# Substitutions in a nanobody against an AcrR-family regulator

The target is an AcrR-family DNA-binding transcriptional regulator from Bacteroidota.

Target sequence: MPVSDKKVNMDASTEERIKAAARIVFTKKGFQATKVRDIAAQADINLSLVNYYFRSKEKLFQLVMAEVVDKLINAVIGVLNNEQLTLQQQIEQVADHYINLLLKNPDFPIFMVNEIFAGTDDLFKDNRKNAIFQSHFFKQLFALQKTGKLSIHPLHIMMNLIGFVVMPFLARPLLERNKVIKNNEFQALMEERRKLIPAWIKGMLK

Starting nanobody, numbered sequentially like the target: QVQLVESGGGLVQAEGSLRLSCLVSGDDFDDATLGWYRQAPGKQREFVARINIFGETKYADSVRGRFTISKDNSKKTLYLQMGSLQPEDTAVYYCRLILVDEYWGQGTQVTVSS

Predicted structure:
């Protein structure tokens, strides 16, 4: 909805209110059960206005998830470049950021798989690639490899870390549907993995 | 295992100079970020300076221009050259090694008299 003399501020505020409401509703009901009217009600905004800004819940979900990706990647970049942390502390904090995000956003794993395979992800925009792979974390790992103190390629460290964190969340629907785990058991297992994953990765830093 | 032993502390008059050393045992010296921290009585331990594996240095604002961090890989020794010392520099100075894990020395006392 265009508004005359305050369009820019109202548009930005309204857009952010709709996205914040969407985040709440998607987190509470999941993507499939969410209707645009639920988001409008949560935001206390007319349904027609929500449809004007975003056209569909699919588009709104993509925008909300893009913000989730941005927050995660920026946090990870900050950790990987924090020279006050040991390599072990950096691994612990990256695992924590991922686990926190994945527990809070149950639709995120399948969203990212779909974006990656469709080629529509933006995880490695030019600045992000350099910020990650030219980070203090990676520079130290490459130095250790060069001197023979790390026996594997540094990418294995990050790939294993991300794999250990993400794979259980992708498998969660299968495990819960088949009663291998109960819902509250999954969260308890992920809380344990906050300590287990860094310990496993530490063994690989040889 | 890795051990860090500080030396070179002592009593010095204001505007004086002092050189701290930290001898590091073990294999991690060349690959680690190395640093100096200090703790005055009743205060939190605070960052002073660090040098990374590429020789890049960083200093706390309170010591910039007065202190110089350096290292000698052949001697496995970290240094802190402290100049223009003031009474507020009085503290126990600790060296720190940061790699997979962190290690601290037991500290060396620096006392600056007015």
């Amino acid at each position: 909805m265009p508004v005359s003399d305050k369009k820019v501020n109202m548009d930005a505020s309204t857009e952010e209110r709709i996205k914040a409401a969407a985040r709440i509703v998607f987190t509470k009901k999941g993507f499939q059960a969410t209707k645009v009217r639920d988001i409008a009600a949560q935001a206390d905004i007319n349904l027609s206005l929500v449809n004007y800004y975003f056209r569909s819940k699919e588009k709104l979900f993509q925008l909300v998830m893009a913000e989730v990706v941005d927050k995660l990647i920026n946090a990870v970049i900050g950790v990987l470049n924090n020279e006050q942390l040991t390599l072990q502390q950096q691994i612990e904090q990256v695992a924590d950021h991922y686990i926190n995000l994945l527990l809070k956003n149950p639709d995120f794993p399948i969203f990212m798989v779909n974006e990656i395979f469709a080629g529509t992800d933006d995880l490695f925009k030019d600045n992000r690639k350099n910020a990650i792979f030219q980070s203090h974390f990676f520079k130290q790992l490459f130095a250790l490899q060069k001197t023979g103190k790390l026996s594997i390629h540094p990418l294995h460290i990050m790939m294993n870390l991300i794999g250990f964190v993400v794979m259980p969340f992708l498998a969660r629907p299968l495990l819960e549907r088949n009663k291998v785990i109960k819902n509250n058991e999954f969260q308890a297992l992920m809380e344990e993995r906050r300590k287990l994953i860094p310990a496993w990765i530490k063994g690989m830093l040889k | 295992q890795v051990q860090l032993v500080e030396s070179g502390g002592g009593l010095v008059q204001a505007e004086g100079s002092l050189r701290l050393s930290c001898l590091v045992s073990g294999d991690d010296f060349d690959d680690a970020t190395l640093g100096w921290y200090r703790q005055a009585p009743g205060k939190q331990r605070e960052f002073v300076a660090r040098i990374n594996i590429f020789g890049e240095t960083k200093y706390a604002d309170s010591v910039r221009g007065r202190f110089t961090i350096s290292k000698d890989n052949s001697k496995k020794t970290l240094y802190l050259q402290m100049g223009s010392l003031q009474p507020e520099d009085t503290a126990v100075y600790y060296c720190r090694l940061i790699l997979v894990d962190e290690y601290w020395g037991q500290g060396t006392q620096v006392t600056v008299s007015s």

All structures and binding changes here are computed predictions, unconfirmed by measurement.

## L34V and V100I

Can I order L34V with V100I without worrying about losing binding?

Result: Yes, predicted binding holds steady, and the starting design remains the reference.

Binder position 34, in CDR1, has no steady target contact with either residue. In CDR3, I100 keeps valine's backbone hydrogen bonds to target T86 and Q88 and still rests against K202 and L205, so the extra carbon seems to fit.

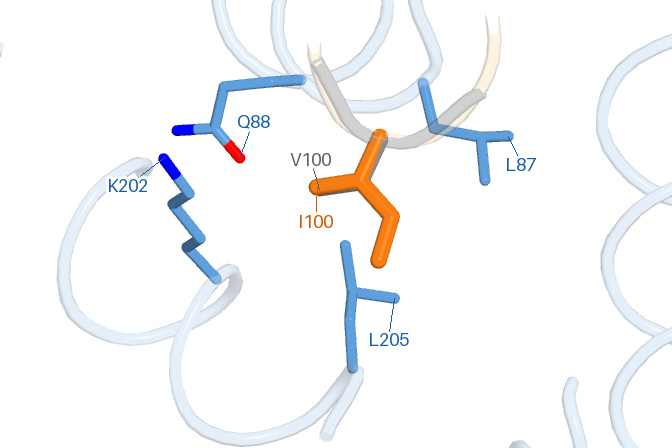
V100I near target L87, Q88, K202 and L205, with old side chains gray, new ones orange and target residues blue. In every panel, a dashed line is a polar contact in that particular model; the description keeps to bonds found in a majority of the models.

## R50S and R96Y

Should the R50S, R96Y variant bind worse than the reference?

Result: No, it is predicted to bind about as well, and the reference stays.

Serine in CDR2 gives up R50's salt bridge to target E83, but binder K58 forms one instead, perhaps compensating. In CDR3, Y96 hydrogen-bonds to target Q84 but lacks arginine's bond to its backbone. Framework Y37 also loses its bond to Q84.

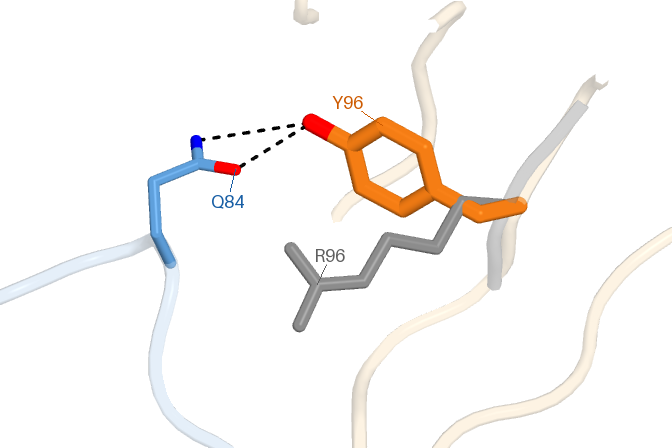
R96Y beside target Q84.

## D31E and L99F

Would you expect D31E with L99F to destabilise the complex?

Result: Yes, the predicted loss is large, and neither is kept.

In the reference, CDR1's D31 hydrogen-bonds through its backbone to target Q140 and forms a salt bridge with K149. CDR3's L99 pairs backbones with target L87, and both binder residues touch L144. Two larger side chains might crowd that spot, but the variant cannot be reliably placed.

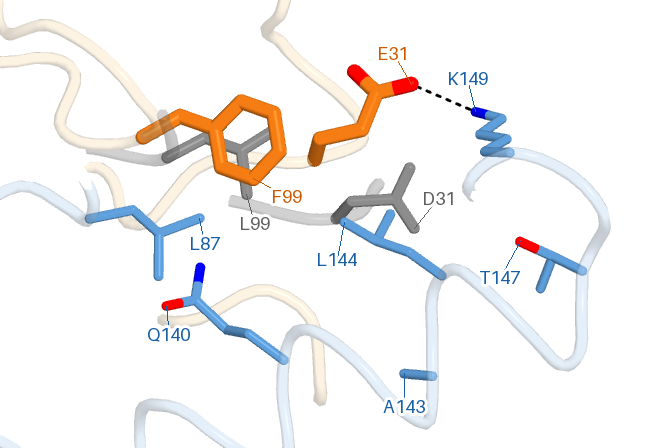
D31E and L99F near target L87, Q140, L144 and K149.

## L99G and E102D

Suppose someone swapped in L99G and E102D. Would that be an upgrade?

Result: No, a predicted downgrade, so both are dropped.

The variant's position is uncertain. Glycine removes the side chain that covers target L144 and may loosen CDR3, while aspartate shortens the one that leans on target T86.

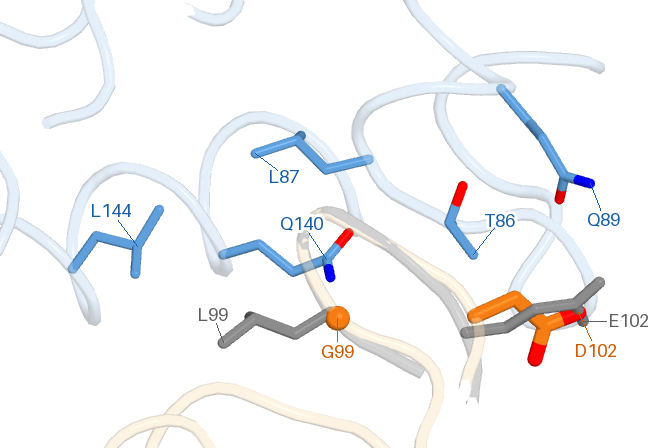
L99G and E102D near target T86, L87, Q140 and L144.

## A32V, R96L and V100I

Can I order A32V, R96L and V100I without risking binding?

Result: No, predicted binding drops sharply, and the reference stands.

No dependable binding geometry emerges. V100I was tolerated earlier, which casts suspicion on the other two. Valine adds bulk where CDR1's A32 grazes target Q140, and leucine's side chain cannot replace R96's hydrogen bonds to target Q84.

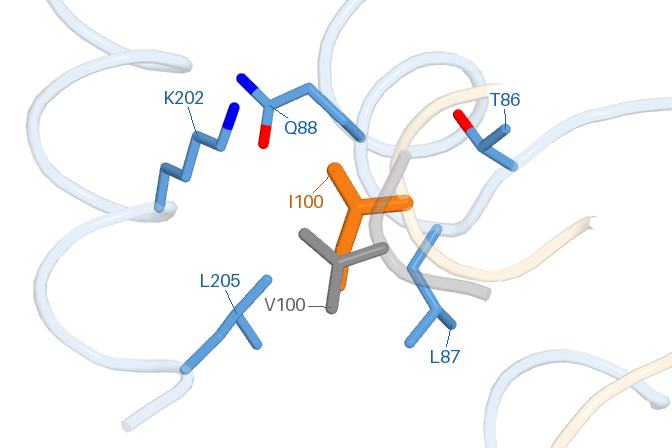
V100I laid onto the earlier design's pose, near target T86, Q88, K202 and L205.

## D27A, D31V and I53V

Should the D27A, D31V, I53V variant bind worse than the reference?

Result: No, it is predicted to bind better and becomes the reference.

V31 keeps the backbone bond to target Q140 and lies against A143 and L144, a nonpolar patch that plausibly suits valine better than aspartate. Target K149 loses its backbone bond from binder position 27 and its salt bridge from 31, but pairs with binder D28 instead. In CDR2, V53 gives up isoleucine's contact with Q140 and just brushes A143. No substitution can be credited alone.

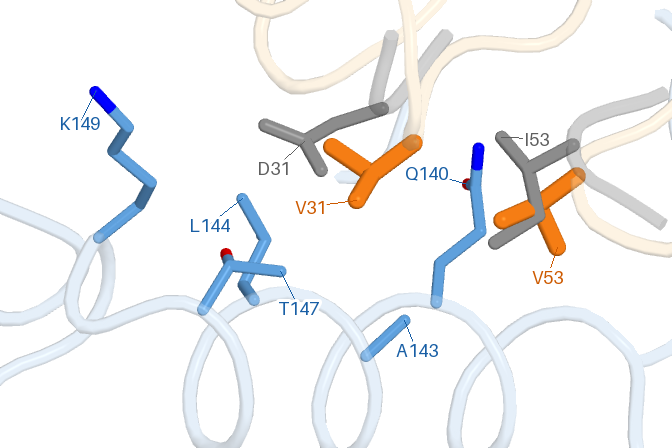
D31V and I53V near target Q140, A143, L144 and K149.

## T33S and F54L

Would you expect T33S with F54L to destabilise the complex?

Result: No, predicted stability is about the same, and the reference is unchanged.

Like threonine, serine at CDR1 position 33 only skims target H136 and Q140. In CDR2, leucine preserves F54's contact with target K139, suggesting that a ring is not essential here. Binder I98 loses contact with target Q84 at no evident cost.

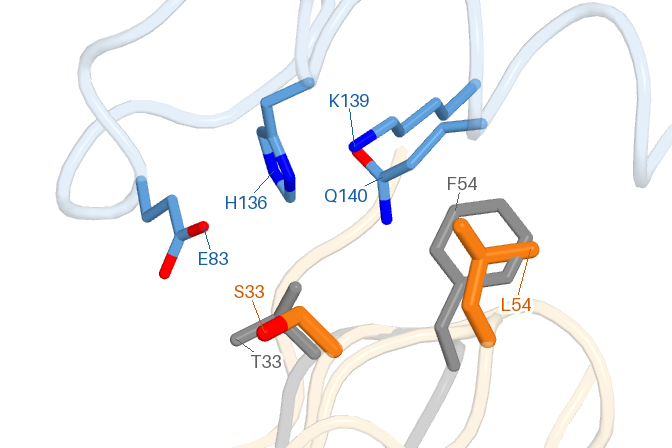
T33S and F54L near target E83, H136, K139 and Q140.

## V100M and E102Q

Would swapping in V100M and E102Q be an upgrade?

Result: No, it is a computed downgrade, and neither carries forward.

M100 touches target L87, Q88 and L205 and keeps the bond to T86, but loses the backbone pairing with Q88 and the contact with K202. Q102 still meets T86, while binder R96 loses its bond to the Q84 backbone. Flexible methionine may hold CDR3 less well than a β-branched residue, though its effect is not isolated.

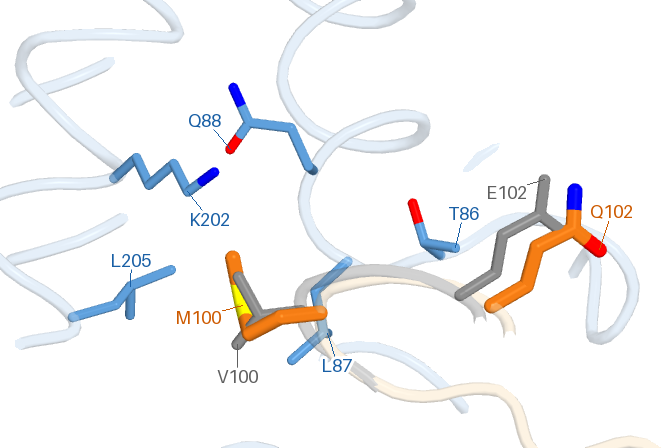
V100M and E102Q near target T86, L87, Q88, K202 and L205.

## R96Q and V100I

Can I order R96Q with V100I without losing binding?

Result: Yes, binding is predicted to improve, and this variant becomes the reference.

Q96 gives up arginine's bonds to target Q84. I100 retains the T86 bond and L205 contact but not those with Q88 and K202, and binder E102 eases away from T86. Elsewhere, binder T33 gains a hydrogen bond to target H136, D28 meets L144, and R50 settles against E83. V100I appeared neutral alongside L34V, so removing the long arginine may be what lets the other loops sit closer.

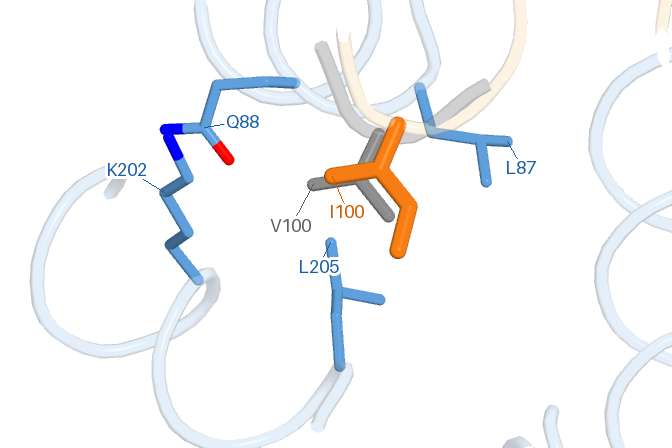
V100I near target L87, Q88, K202 and L205.

## V31L and T33S

Should the V31L, T33S variant bind worse than the reference?

Result: Yes, far worse in the prediction, so both are discarded.

The model gives no trustworthy placement. Leucine may be too long for V31's place against target A143 and L144. T33S was tolerated before, but T33 now bonds to target H136, so it may matter more.

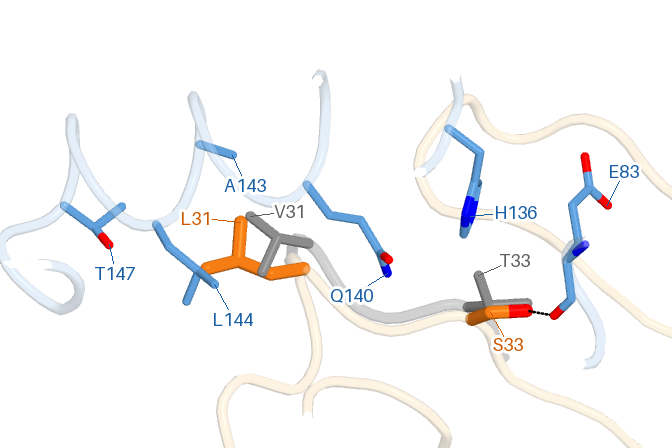
V31L and T33S near target H136, Q140, A143 and L144.

## T33L and E102V

Would you expect T33L with E102V to destabilise the complex?

Result: Yes, severe destabilisation is predicted, and the reference holds.

Leucine adds bulk and lacks a hydroxyl to bond with target H136. Binder E102 has only marginal contact with target T86, making position 33 the likelier cause, though no reliable structure supports this.

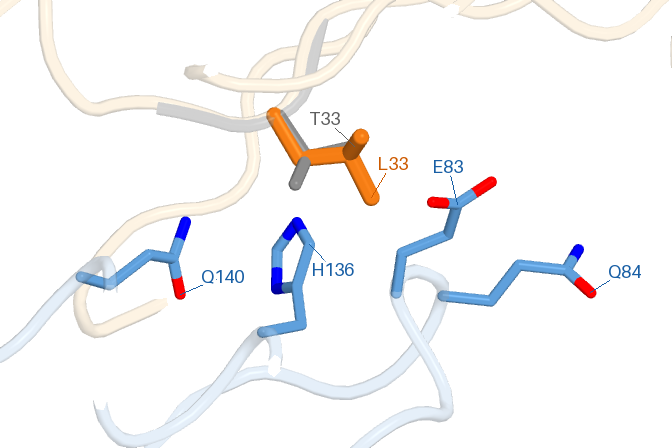
T33L laid onto the earlier design's pose, near target E83, Q84, H136 and Q140.

## A27D, D28Y and L99D

Suppose someone introduced A27D, D28Y and L99D. Would binding benefit?

Result: No, this is a steep predicted downgrade, and none is kept.

A27D restores a starting residue, D28Y removes the charge paired with target K149, and L99D puts a charge where leucine meets target Q140 and L144. Burying that charge would probably be costly, but how the variant sits is unresolved.

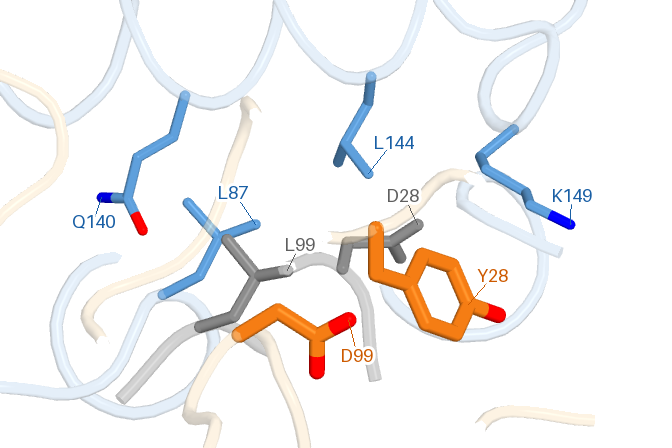
L99D and D28Y near target L87, Q140, L144 and K149.

## R50H, I98V and L99P

Can I safely order R50H, I98V and L99P?

Result: No, predicted binding falls heavily, leaving the reference in place.

No credible arrangement is found. Histidine is a poor replacement in R50's salt bridge to target E83, and valine trims CDR3's I98 where it meets target Q84 and T86. Proline lacks a backbone NH and could disrupt the pairing with target L87.

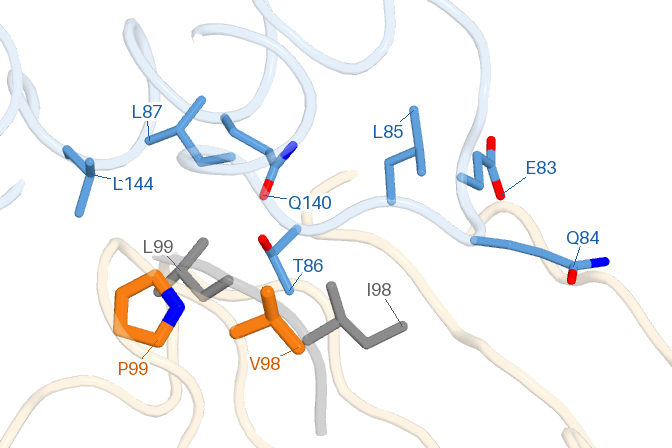
L99P and I98V near target Q84, T86, L87 and L144.

## D28N, F54P and L99R

Should the D28N, F54P, L99R variant bind worse than the reference?

Result: Yes, it is expected to bind much worse and is set aside.

With the complex poorly defined, all three are suspects. Asparagine cannot form a salt bridge with target K149, proline removes the ring lying against target H136 and K139, and arginine brings a long, charged side chain to nonpolar L144.

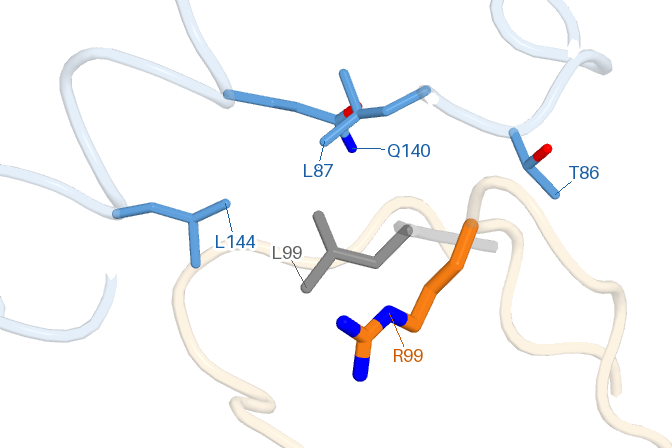
L99R laid onto the earlier design's pose, near target T86, L87, Q140 and L144.

## N52H, L99F and D101I

Would you expect N52H, L99F and D101I to destabilise the complex?

Result: Yes, the computed destabilisation is large, and all are dropped.

Histidine may disturb the hydrogen bond from CDR2's N52 to target E83, and isoleucine removes the salt bridge from CDR3's D101 to target K202. As in the earlier L99F variant, placement is unreliable, hinting that a ring fits poorly at 99.

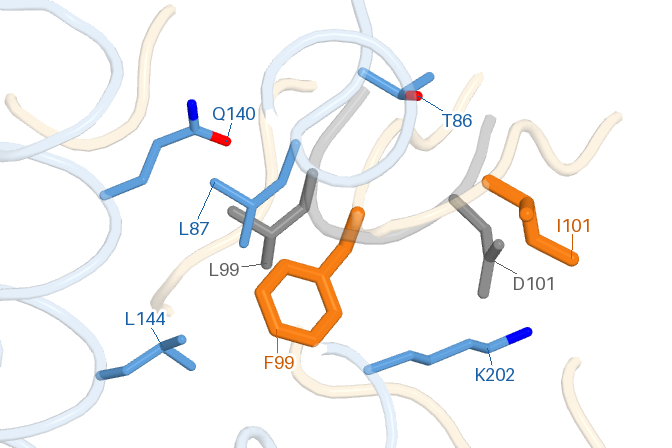
L99F and D101I near target L87, Q140, L144 and K202.

## D28E, T33Y and R50T

Would swapping in D28E, T33Y and R50T be an upgrade?

Result: No, a major downgrade is predicted, so the reference remains.

Glutamate keeps the charge facing target K149, and losing R50's salt bridge to target E83 was tolerated in an earlier design. Bulky tyrosine beside target H136 is therefore a plausible culprit, although the variant's geometry is too uncertain to tell.

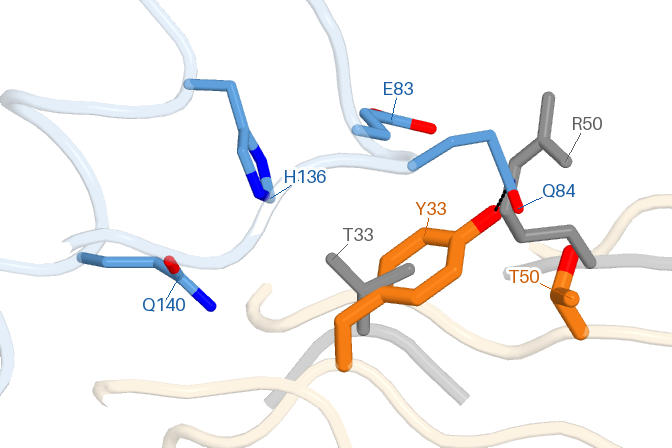
T33Y and R50T near target E83, Q84, H136 and Q140.

## L34V and E102L

Can I order L34V with E102L without worrying about binding?

Result: Yes, predicted binding improves, and both carry forward.

V34 has no steady target contact, and L102, like glutamate, only grazes target T86. Binder V53 gains a backbone hydrogen bond to target H136, while binder E56 comes near the like-charged target E83. The substituted residues' own contacts do not explain the gain, which may come from a shift in the loops.

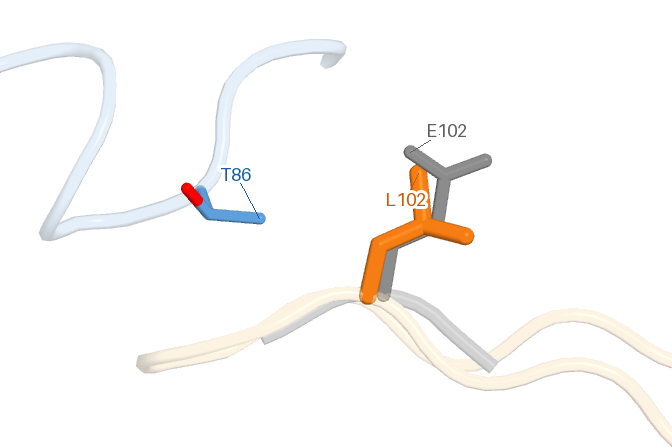
E102L beside target T86.

## What this target wants from a binder

The best design carries D27A, D31V, L34V, I53V, R96Q, V100I and E102L. It has a confidently modelled interface and is predicted to bind far better than the start.

Final sequence: QVQLVESGGGLVQAEGSLRLSCLVSGADFDVATVGWYRQAPGKQREFVARINVFGETKYADSVRGRFTISKDNSKKTLYLQMGSLQPEDTAVYYCQLILIDLYWGQGTQVTVSS

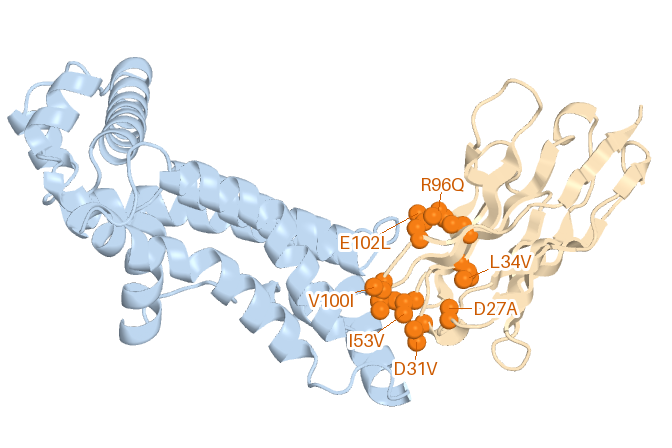
The final complex, with the target pale blue, the binder pale orange and side chains that differ from the start as orange spheres.

The predictions favor a CDR3 whose backbone bonds to target T86, L87 and Q88, with aliphatic side chains at binder positions 98 to 100. I98 meets Q84 and T86, L99 meets Q140 and L144, and valine or isoleucine at 100 meets L205. Every variant replacing L99 fares worse, though each carries other substitutions too.

Along the target helix from H136 to L144, they favor compact CDR1 residues: valine at 31 against A143 and L144, and threonine at 33 bonding to H136. In CDR2, V53 and a sizeable nonpolar residue at 54 cover H136 and K139.

Among polar contacts, the best design retains binder R50 and N52 against target E83, and binder D101 against target K202. Salt bridges to target K149 and binder R96's bonds to Q84 appear dispensable.

The predictions argue against enlarging binder positions 31 to 33, using methionine at 100, or putting a charge, an aromatic ring, glycine or proline at 99. Each caution is an inference from combined substitutions.